The surface that this nanobody covered on the acyl carrier protein of Rhodoblastus ran along a helix and into the loop that followed it. It mixed acidic side chains with hydrophobic ones, including two methionines and a tyrosine.

The target sequence was: MTSVPNDQQAMIDEILDVIATEGMIPRDKLQDEATIESLGLKSIDLVMILTAIEEKFDVYIPMDGSFQEAKDLKGLVEAISDHILKEKTAK

The starting nanobody was: QVQLVESGGGLVQPGGSLRLSCAASRSIENVDSTGWYRQAPGKERESVASHRRGRPIRYADSVKGRFTISRDNAKNTVYLQMNSLKPEDTAVYYCTTFNRSLRELSWGQGTQVTVSS

This is the structural model for those sequences.
């Protein structure tokens, strides 16, 4: 054990784990520079991912097309992370 | 893959009501979510109503209190009750279902709703 991740980094790691599981992607392919296209993620994969995120973080995510507009992995993870934080602080 | 067919659209006066139906070609008892989207001419498609299993129903702010999503599992049908209709509700309405265990996301072909005097 060589480091203690901050709360935001722990959330990002959990999001990446969900993406790997639901997207059926090896975790080591989830690099910052990966694109949605290079990972082979389709609309159904994104819906699967968002559904699992709702369960894991106990938040509500509308299944509209806004998350489908992400161009790369970093953008998708940031959008999900921002949404989770917004939902939890709105209470 | 499940086929979804919307019906019940039409021309209605402002303040009127319509009930949209979305018939599914297979049982919808185990779907994880149902929803309705709409697209007005020249505009982006927008979520109108959605219901995820185990979660509260969500409505767009513009329709809250006027629209109600529901379903009848025995008839394999999803409904959208639209009351107090306004001209800005004019759009093509699409239903959708998502089945998580089957990894299946389905959309209908749409039904036109026109609200005009």
């Amino acid at each position: 054990m060589t480091s203690v991740p901050n709360d935001q980094q722990a959330m990002i790691d959990e999001i990446l784990d969900v993406i790997a599981t639901e997207g059926m992607i090896p975790r080591d392919k989830l690099q910052d520079e990966a694109t949605i296209e290079s990972l082979g993620l389709k609309s159904i994969d994104l819906v699967m991912i968002l559904t699992a995120i709702e369960e894991k973080f106990d938040v509500y995510i509308p299944m509209d097309g806004s998350f489908q507009e992400a161009k790369d992995l970093k953008g998708l993870v940031e959008a999900i992370s921002d949404h989770i934080l917004k939902e939890k602080t709105a209470k | 893959q499940v086929q979804l067919v919307e019906s019940g659209g039409g021309l209605v006066q402002p303040g009127g009501s319509l009930r949209l139906s979305c018939a599914a070609s297979r049982s919808i008892e185990n779907v994880d979510s149902t929803g309705w989207y709409r697209q007005a001419p020249g505009k982006e498609r927008e979520s109108v109503a959605s219901h995820r299993r185990g979660r509260p129903i969500r409505y767009a702010d513009s329709v809250k209190g006027r629209f109600t999503i529901s379903r009848d599992n025995a008839k394999n049908t999803v409904y959208l009750q639209m009351n107090s209709l306004k001209p800005e509700d004019t759009a093509v309405y699409y239903c959708t279902t998502f089945n998580r265990s089957l990894r299946e996301l389905s959309w209908g072909q749409g039904t036109q709703v026109t609200v005009s005097s």

Residues were numbered sequentially along each chain, not by an antibody scheme. Every structure and every effect on binding came from computation, and none was measured.

At the start, the nanobody's CDR3 lay over target residues from Ile44 to Glu55, while CDR2 faced the target's Glu54, Asp58, Tyr60 and Met63. Each step made one or more mutations in the best nanobody so far, the incumbent, and was judged against it.

## Step 1: p.Arg52Gln

Arg52 in CDR2 formed a salt bridge with target Glu54 and rested against that residue, Tyr60 and Met63. With glutamine in its place, the design ranked worse. Gln52 kept only the contact with Tyr60, which suggested that arginine's charge, its reach or both were useful here.

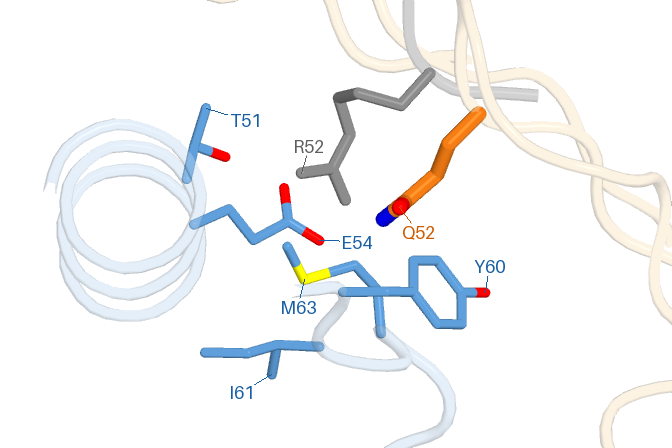
Mutation p.Arg52Gln, with the old side chain in gray, the new one in orange, and target residues including Glu54, Tyr60 and Met63 in blue. These views use one predicted model apiece and draw its polar contacts as dashes; the text goes by what most predictions agree on, which may be fewer bonds.

## Step 2: p.Phe98Ala

Phe98 in CDR3 covered Ile44, Val47, Met48 and Thr51 on the target helix. Cutting it back to alanine made the design rank far worse. The complex could no longer be modelled with confidence, probably because a methyl group could not fill the largely hydrophobic patch that the ring had occupied.

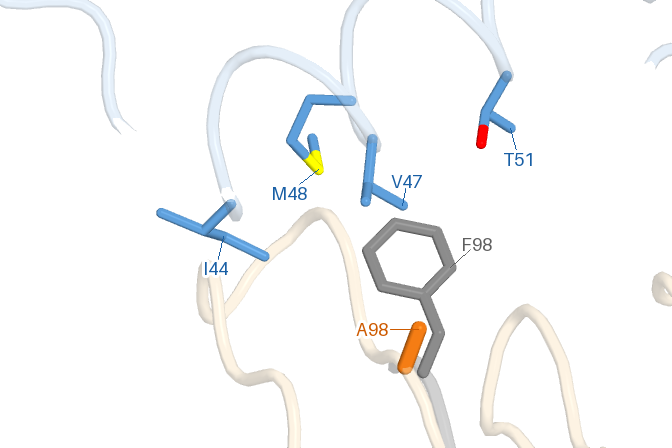
The p.Phe98Ala variant laid onto the earlier pose, beside target Ile44, Val47, Met48 and Thr51.

## Step 3: p.Arg52Thr and p.Glu104Val

Threonine replaced Arg52, the partner of target Glu54, Tyr60 and Met63, while valine replaced Glu104 in CDR3, which only grazed target Ile44. The pair ranked far worse and gave no reliable binding pose. Losing the arginine was a plausible cause, but the two mutations could not be separated.

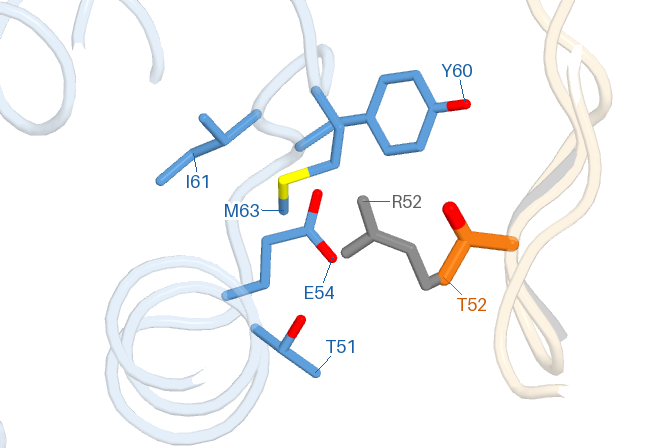
Mutation p.Arg52Thr, with the variant laid onto the earlier pose near target Glu54, Tyr60 and Met63.

## Step 4: p.Arg52Leu

Here Arg52 alone was changed, putting hydrophobic leucine where the salt bridge to target Glu54 had been. This design ranked far worse, and its placement on the target was uncertain. Leucine could offer the carboxylate neither a charge nor a hydrogen bond, which may explain why it cost more than polar glutamine.

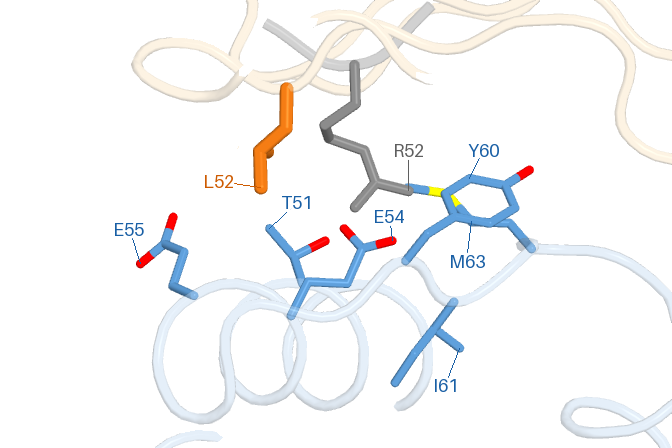
Mutation p.Arg52Leu near target Glu54, Glu55, Tyr60 and Met63.

## Step 5: p.Pro56Met and p.Arg58Val

In CDR2, Pro56 had no stable target contact, and Arg58 leaned on target Tyr60. Changing them to methionine and valine left the ranking about the same. Val58 still met Tyr60, and Met56 found no partner. Framework Tyr37 gained contact with target Met63, while binder Arg55 lost a hydrogen bond to the backbone of target Glu54, so small effects may have cancelled.

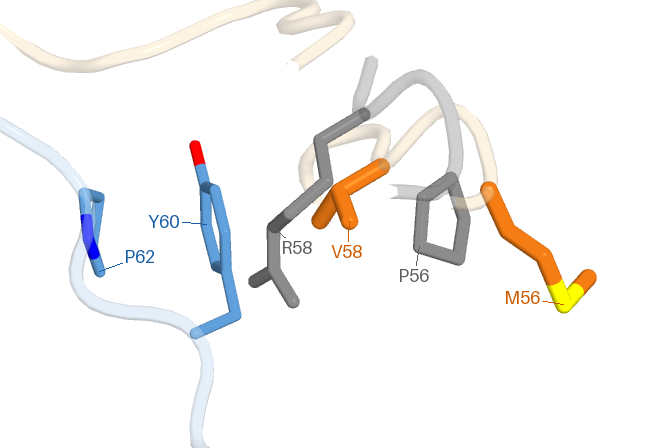
Mutations p.Arg58Val and p.Pro56Met with target Tyr60 and Pro62.

## Step 6: p.Ser50Thr and p.Pro56Ala

Ser50 in CDR2, which just brushed target Tyr60, became threonine, and the unengaged Pro56 became alanine. The result ranked about level with the incumbent. Thr50 hydrogen-bonded to Tyr60, Ala56 made no lasting contact, and binder Tyr37 again reached target Met63. The added contacts brought no evident benefit.

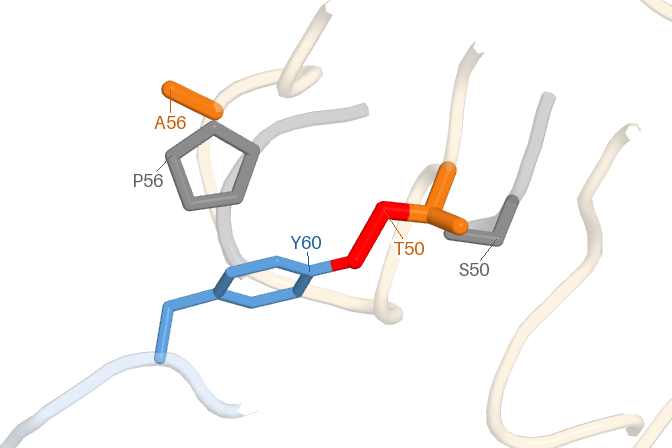
Mutations p.Ser50Thr and p.Pro56Ala with target Tyr60.

## Step 7: p.Glu29Ala

Glu29 in CDR1 had no consistent partner on the target. Replacing it with alanine left the ranking essentially unchanged. Ala29 was equally uninvolved, although binder Tyr37 once more settled against target Met63. This negative charge was probably too far from the acidic surface to matter.

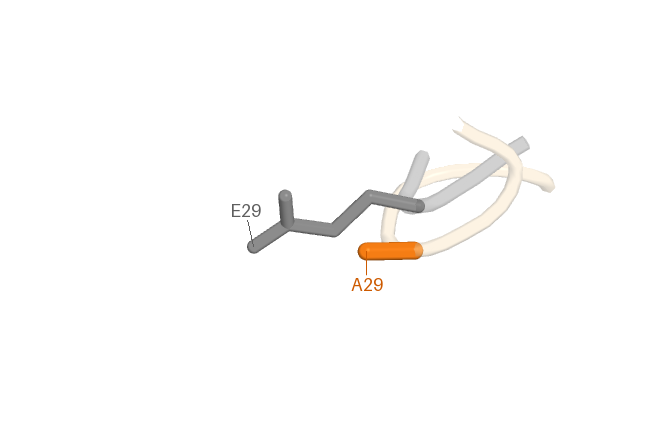
Mutation p.Glu29Ala, with no target residue close enough to be drawn.

## Step 8: p.Ser33Arg and p.Leu105Phe

Arginine replaced Ser33 in CDR1, which had no stable target contact, and phenylalanine replaced Leu105 in CDR3, which skimmed target Ile44 and Val47. The design ranked better and became the incumbent, carrying both mutations forward.

Arg33 formed a salt bridge with target Glu54, and both new side chains pressed against target Met63. Binder Ser47 gained a hydrogen bond to target Tyr60, and Ser50 packed against the same tyrosine. Meanwhile, binder Arg55 lost its bond to the Glu54 backbone, and Phe98 lost contact with Ile44. Better charge pairing and fuller cover of the methionine could both have helped, though this step did not divide the credit.

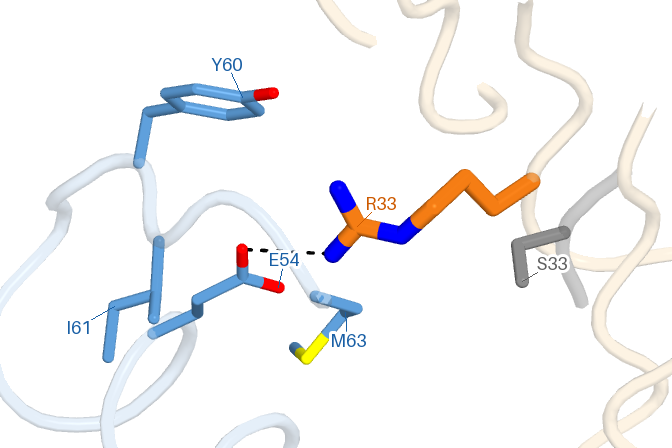
Mutation p.Ser33Arg with target Glu54, Tyr60, Ile61 and Met63.

## Step 9: p.Arg58His

In the new incumbent, Arg58 lay against target Tyr60 and also formed a salt bridge with target Glu87. Histidine here ranked better and was kept. His58 held on to Tyr60 without the salt bridge. Binder Arg33 gained a hydrogen bond to the backbone of target Ile61, and Arg52 packed against Tyr60. The compact ring may have let these arginines settle more favorably.

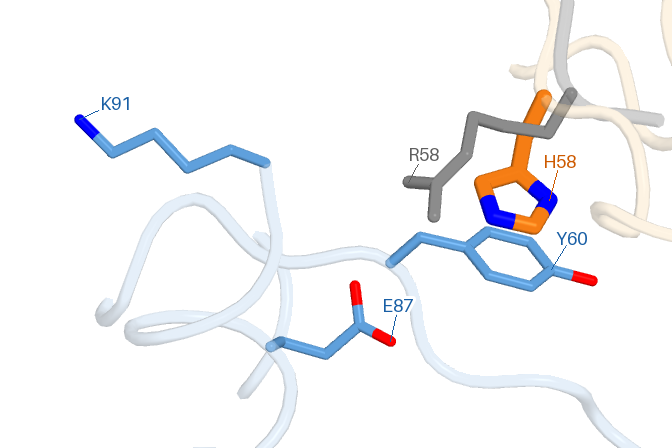
Mutation p.Arg58His with target Tyr60, Glu87 and Lys91.

## Step 10: p.Arg33Ala

Arg33 now engaged target Glu54, Met63 and the backbone of Ile61. When it was trimmed to alanine, the design ranked far worse. Ala33 kept none of these contacts, and a hydrogen bond to the backbone of target Val59 passed from binder Arg52 to Arg55. Since Phe105 was still present, Arg33 evidently mattered in its own right, probably by combining charge, hydrogen bonding and packing.

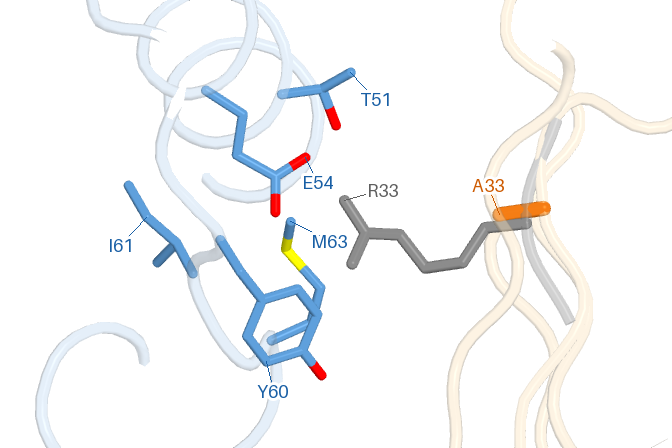
Mutation p.Arg33Ala near target Glu54, Ile61 and Met63.

## Step 11: p.Arg103Leu

Arg103 in CDR3 paired with target Asp45 and lay along Met48. The leucine variant ranked far worse, with no dependable pose to inspect. Leucine could in principle pack against a methionine, but it could not balance the aspartate's charge, so the missing salt bridge was a likely contributor.

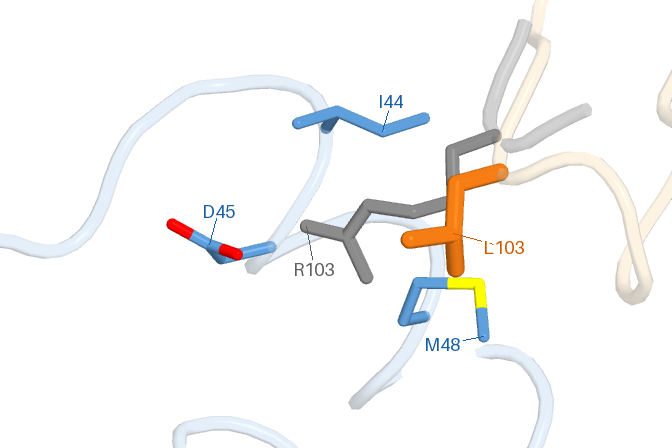
Mutation p.Arg103Leu with target Ile44, Asp45 and Met48.

## Step 12: p.Glu29Ser

Binder Glu29, still without a regular target contact, was changed to serine. The variant ranked much as the incumbent did. Serine found no partner either, and together with the alanine result this suggested a tolerant position outside the interface.

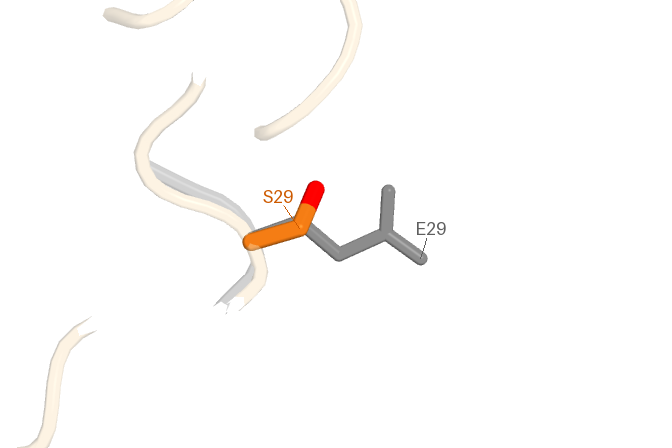
Mutation p.Glu29Ser, with no target residue near enough to appear.

## Step 13: p.Ser50Asp

Binder Ser50, by now packed against target Tyr60, was changed to aspartate. This design ranked better and took over as the incumbent. Asp50 preserved the packing and added a hydrogen bond to Tyr60, plausibly because a carboxylate accepts one readily from a tyrosine hydroxyl. Threonine had also bonded to Tyr60 without a gain, though in an earlier design and alongside another mutation, so the benefit may have depended on the carboxylate or its new surroundings.

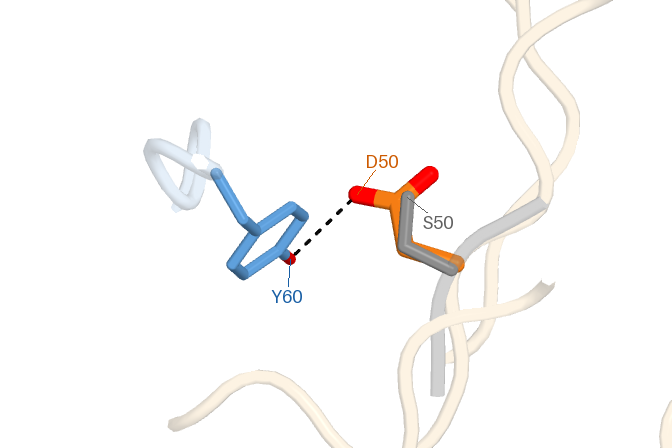
Mutation p.Ser50Asp beside target Tyr60.

## Step 14: p.Phe105Gly

Phe105 in CDR3 spanned target Val47 and Met63, and glycine removed its side chain entirely. The design ranked far worse. Gly105 made only glancing contact with target Ile44, and binder Phe98 regained its own contact there without making up the loss. The ring had probably filled a hydrophobic space between the target's helix and loop.

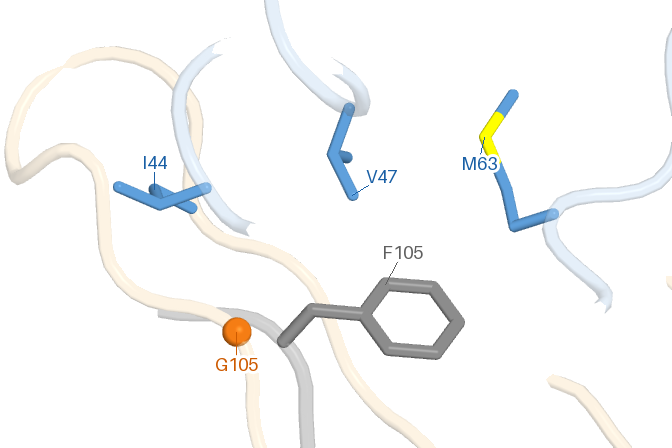
Mutation p.Phe105Gly with target Ile44, Val47 and Met63.

## Step 15: p.Phe98His and p.Arg103Val

Histidine replaced Phe98, which sat on target Val47, Met48 and Thr51, and valine replaced Arg103, the partner of target Asp45 and Met48. Together they ranked worse. His98 kept Val47 and Thr51 but lost Met48, while Val103 touched Ile44 and Met48 and made no salt bridge. The more polar ring, the lost charge or both could have been responsible.

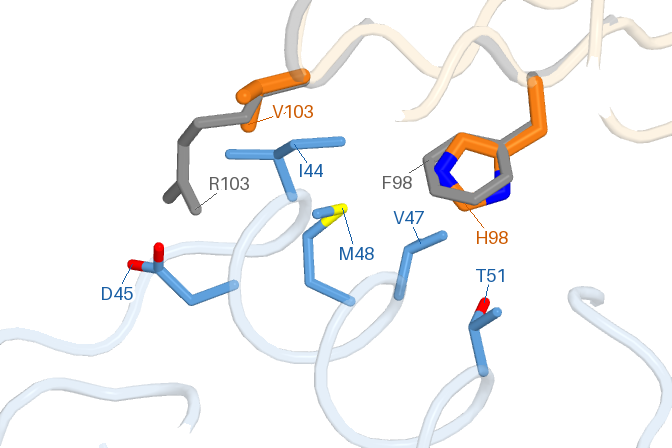
Mutations p.Phe98His and p.Arg103Val with target Ile44, Asp45, Val47, Met48 and Thr51.

## Step 16: p.Arg55His

Arg55 in CDR2 formed a salt bridge with target Asp58. With histidine there, the ranking hardly moved, and the incumbent stayed. His55 had no persistent target contact, so the bridge seemed dispensable, perhaps because it lay at the rim, where water would screen the charges.

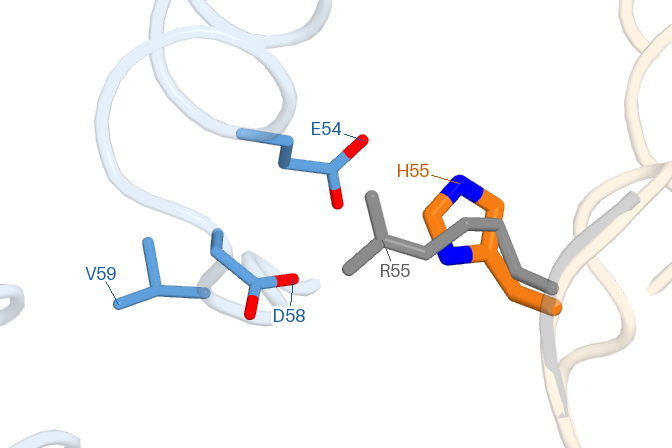
Mutation p.Arg55His with target Glu54, Asp58 and Val59.

## Step 17: p.Arg103Gly

Glycine took the place of Arg103, which reached target Asp45 and Met48. The variant ranked worse. Gly103 lost both contacts and merely brushed target Ile44. Every replacement at this position had removed the positive charge, consistent with a useful salt bridge, although the contacts did not explain why leucine cost more than glycine.

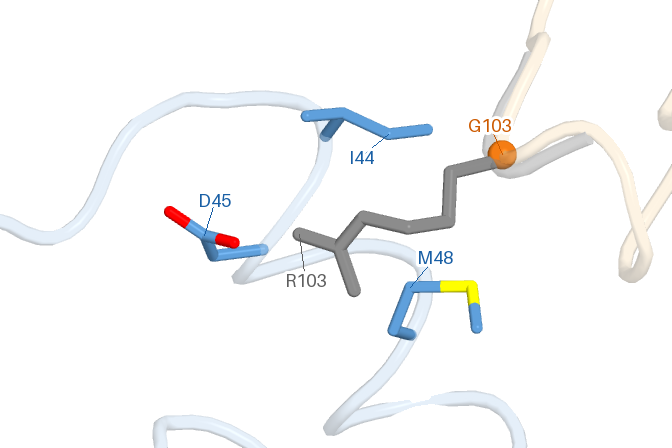
Mutation p.Arg103Gly with target Ile44, Asp45 and Met48.

## What the target favored

The best design came from step 13 and carried p.Ser33Arg, p.Ser50Asp, p.Arg58His and p.Leu105Phe. It ranked far better than the start, and its interface was predicted with confidence.

Its sequence was: QVQLVESGGGLVQPGGSLRLSCAASRSIENVDRTGWYRQAPGKERESVADHRRGRPIHYADSVKGRFTISRDNAKNTVYLQMNSLKPEDTAVYYCTTFNRSLREFSWGQGTQVTVSS

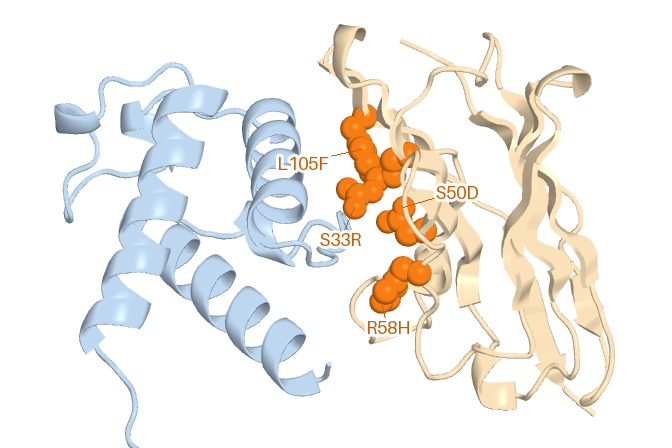
The whole final complex, with the target in pale blue, the binder in pale orange and the side chains that differ from the start as orange spheres.

The predictions favored long, positive side chains that both met an acid and packed against the target: binder Arg33 and Arg52 at target Glu54, and Arg103 at target Asp45. They also favored large hydrophobic rings at binder positions 98 and 105, covering target Val47, Met48, Thr51 and Met63. Around target Tyr60, they preferred a hydrogen-bonding aspartate at binder position 50 and histidine at 58, so even this acidic surface did not reward positive charge everywhere.

Binder positions 29, 55 and 56 tolerated the replacements tried. Arg100 paired with target Glu55, and framework Tyr37, Ser47 and Trp107 met the target loop, but none of these was mutated, leaving their importance untested. The changes to avoid, by these predictions, were shrinking either phenylalanine to a tiny residue and trading arginine at 33, 52 or 103 for a shorter, uncharged side chain.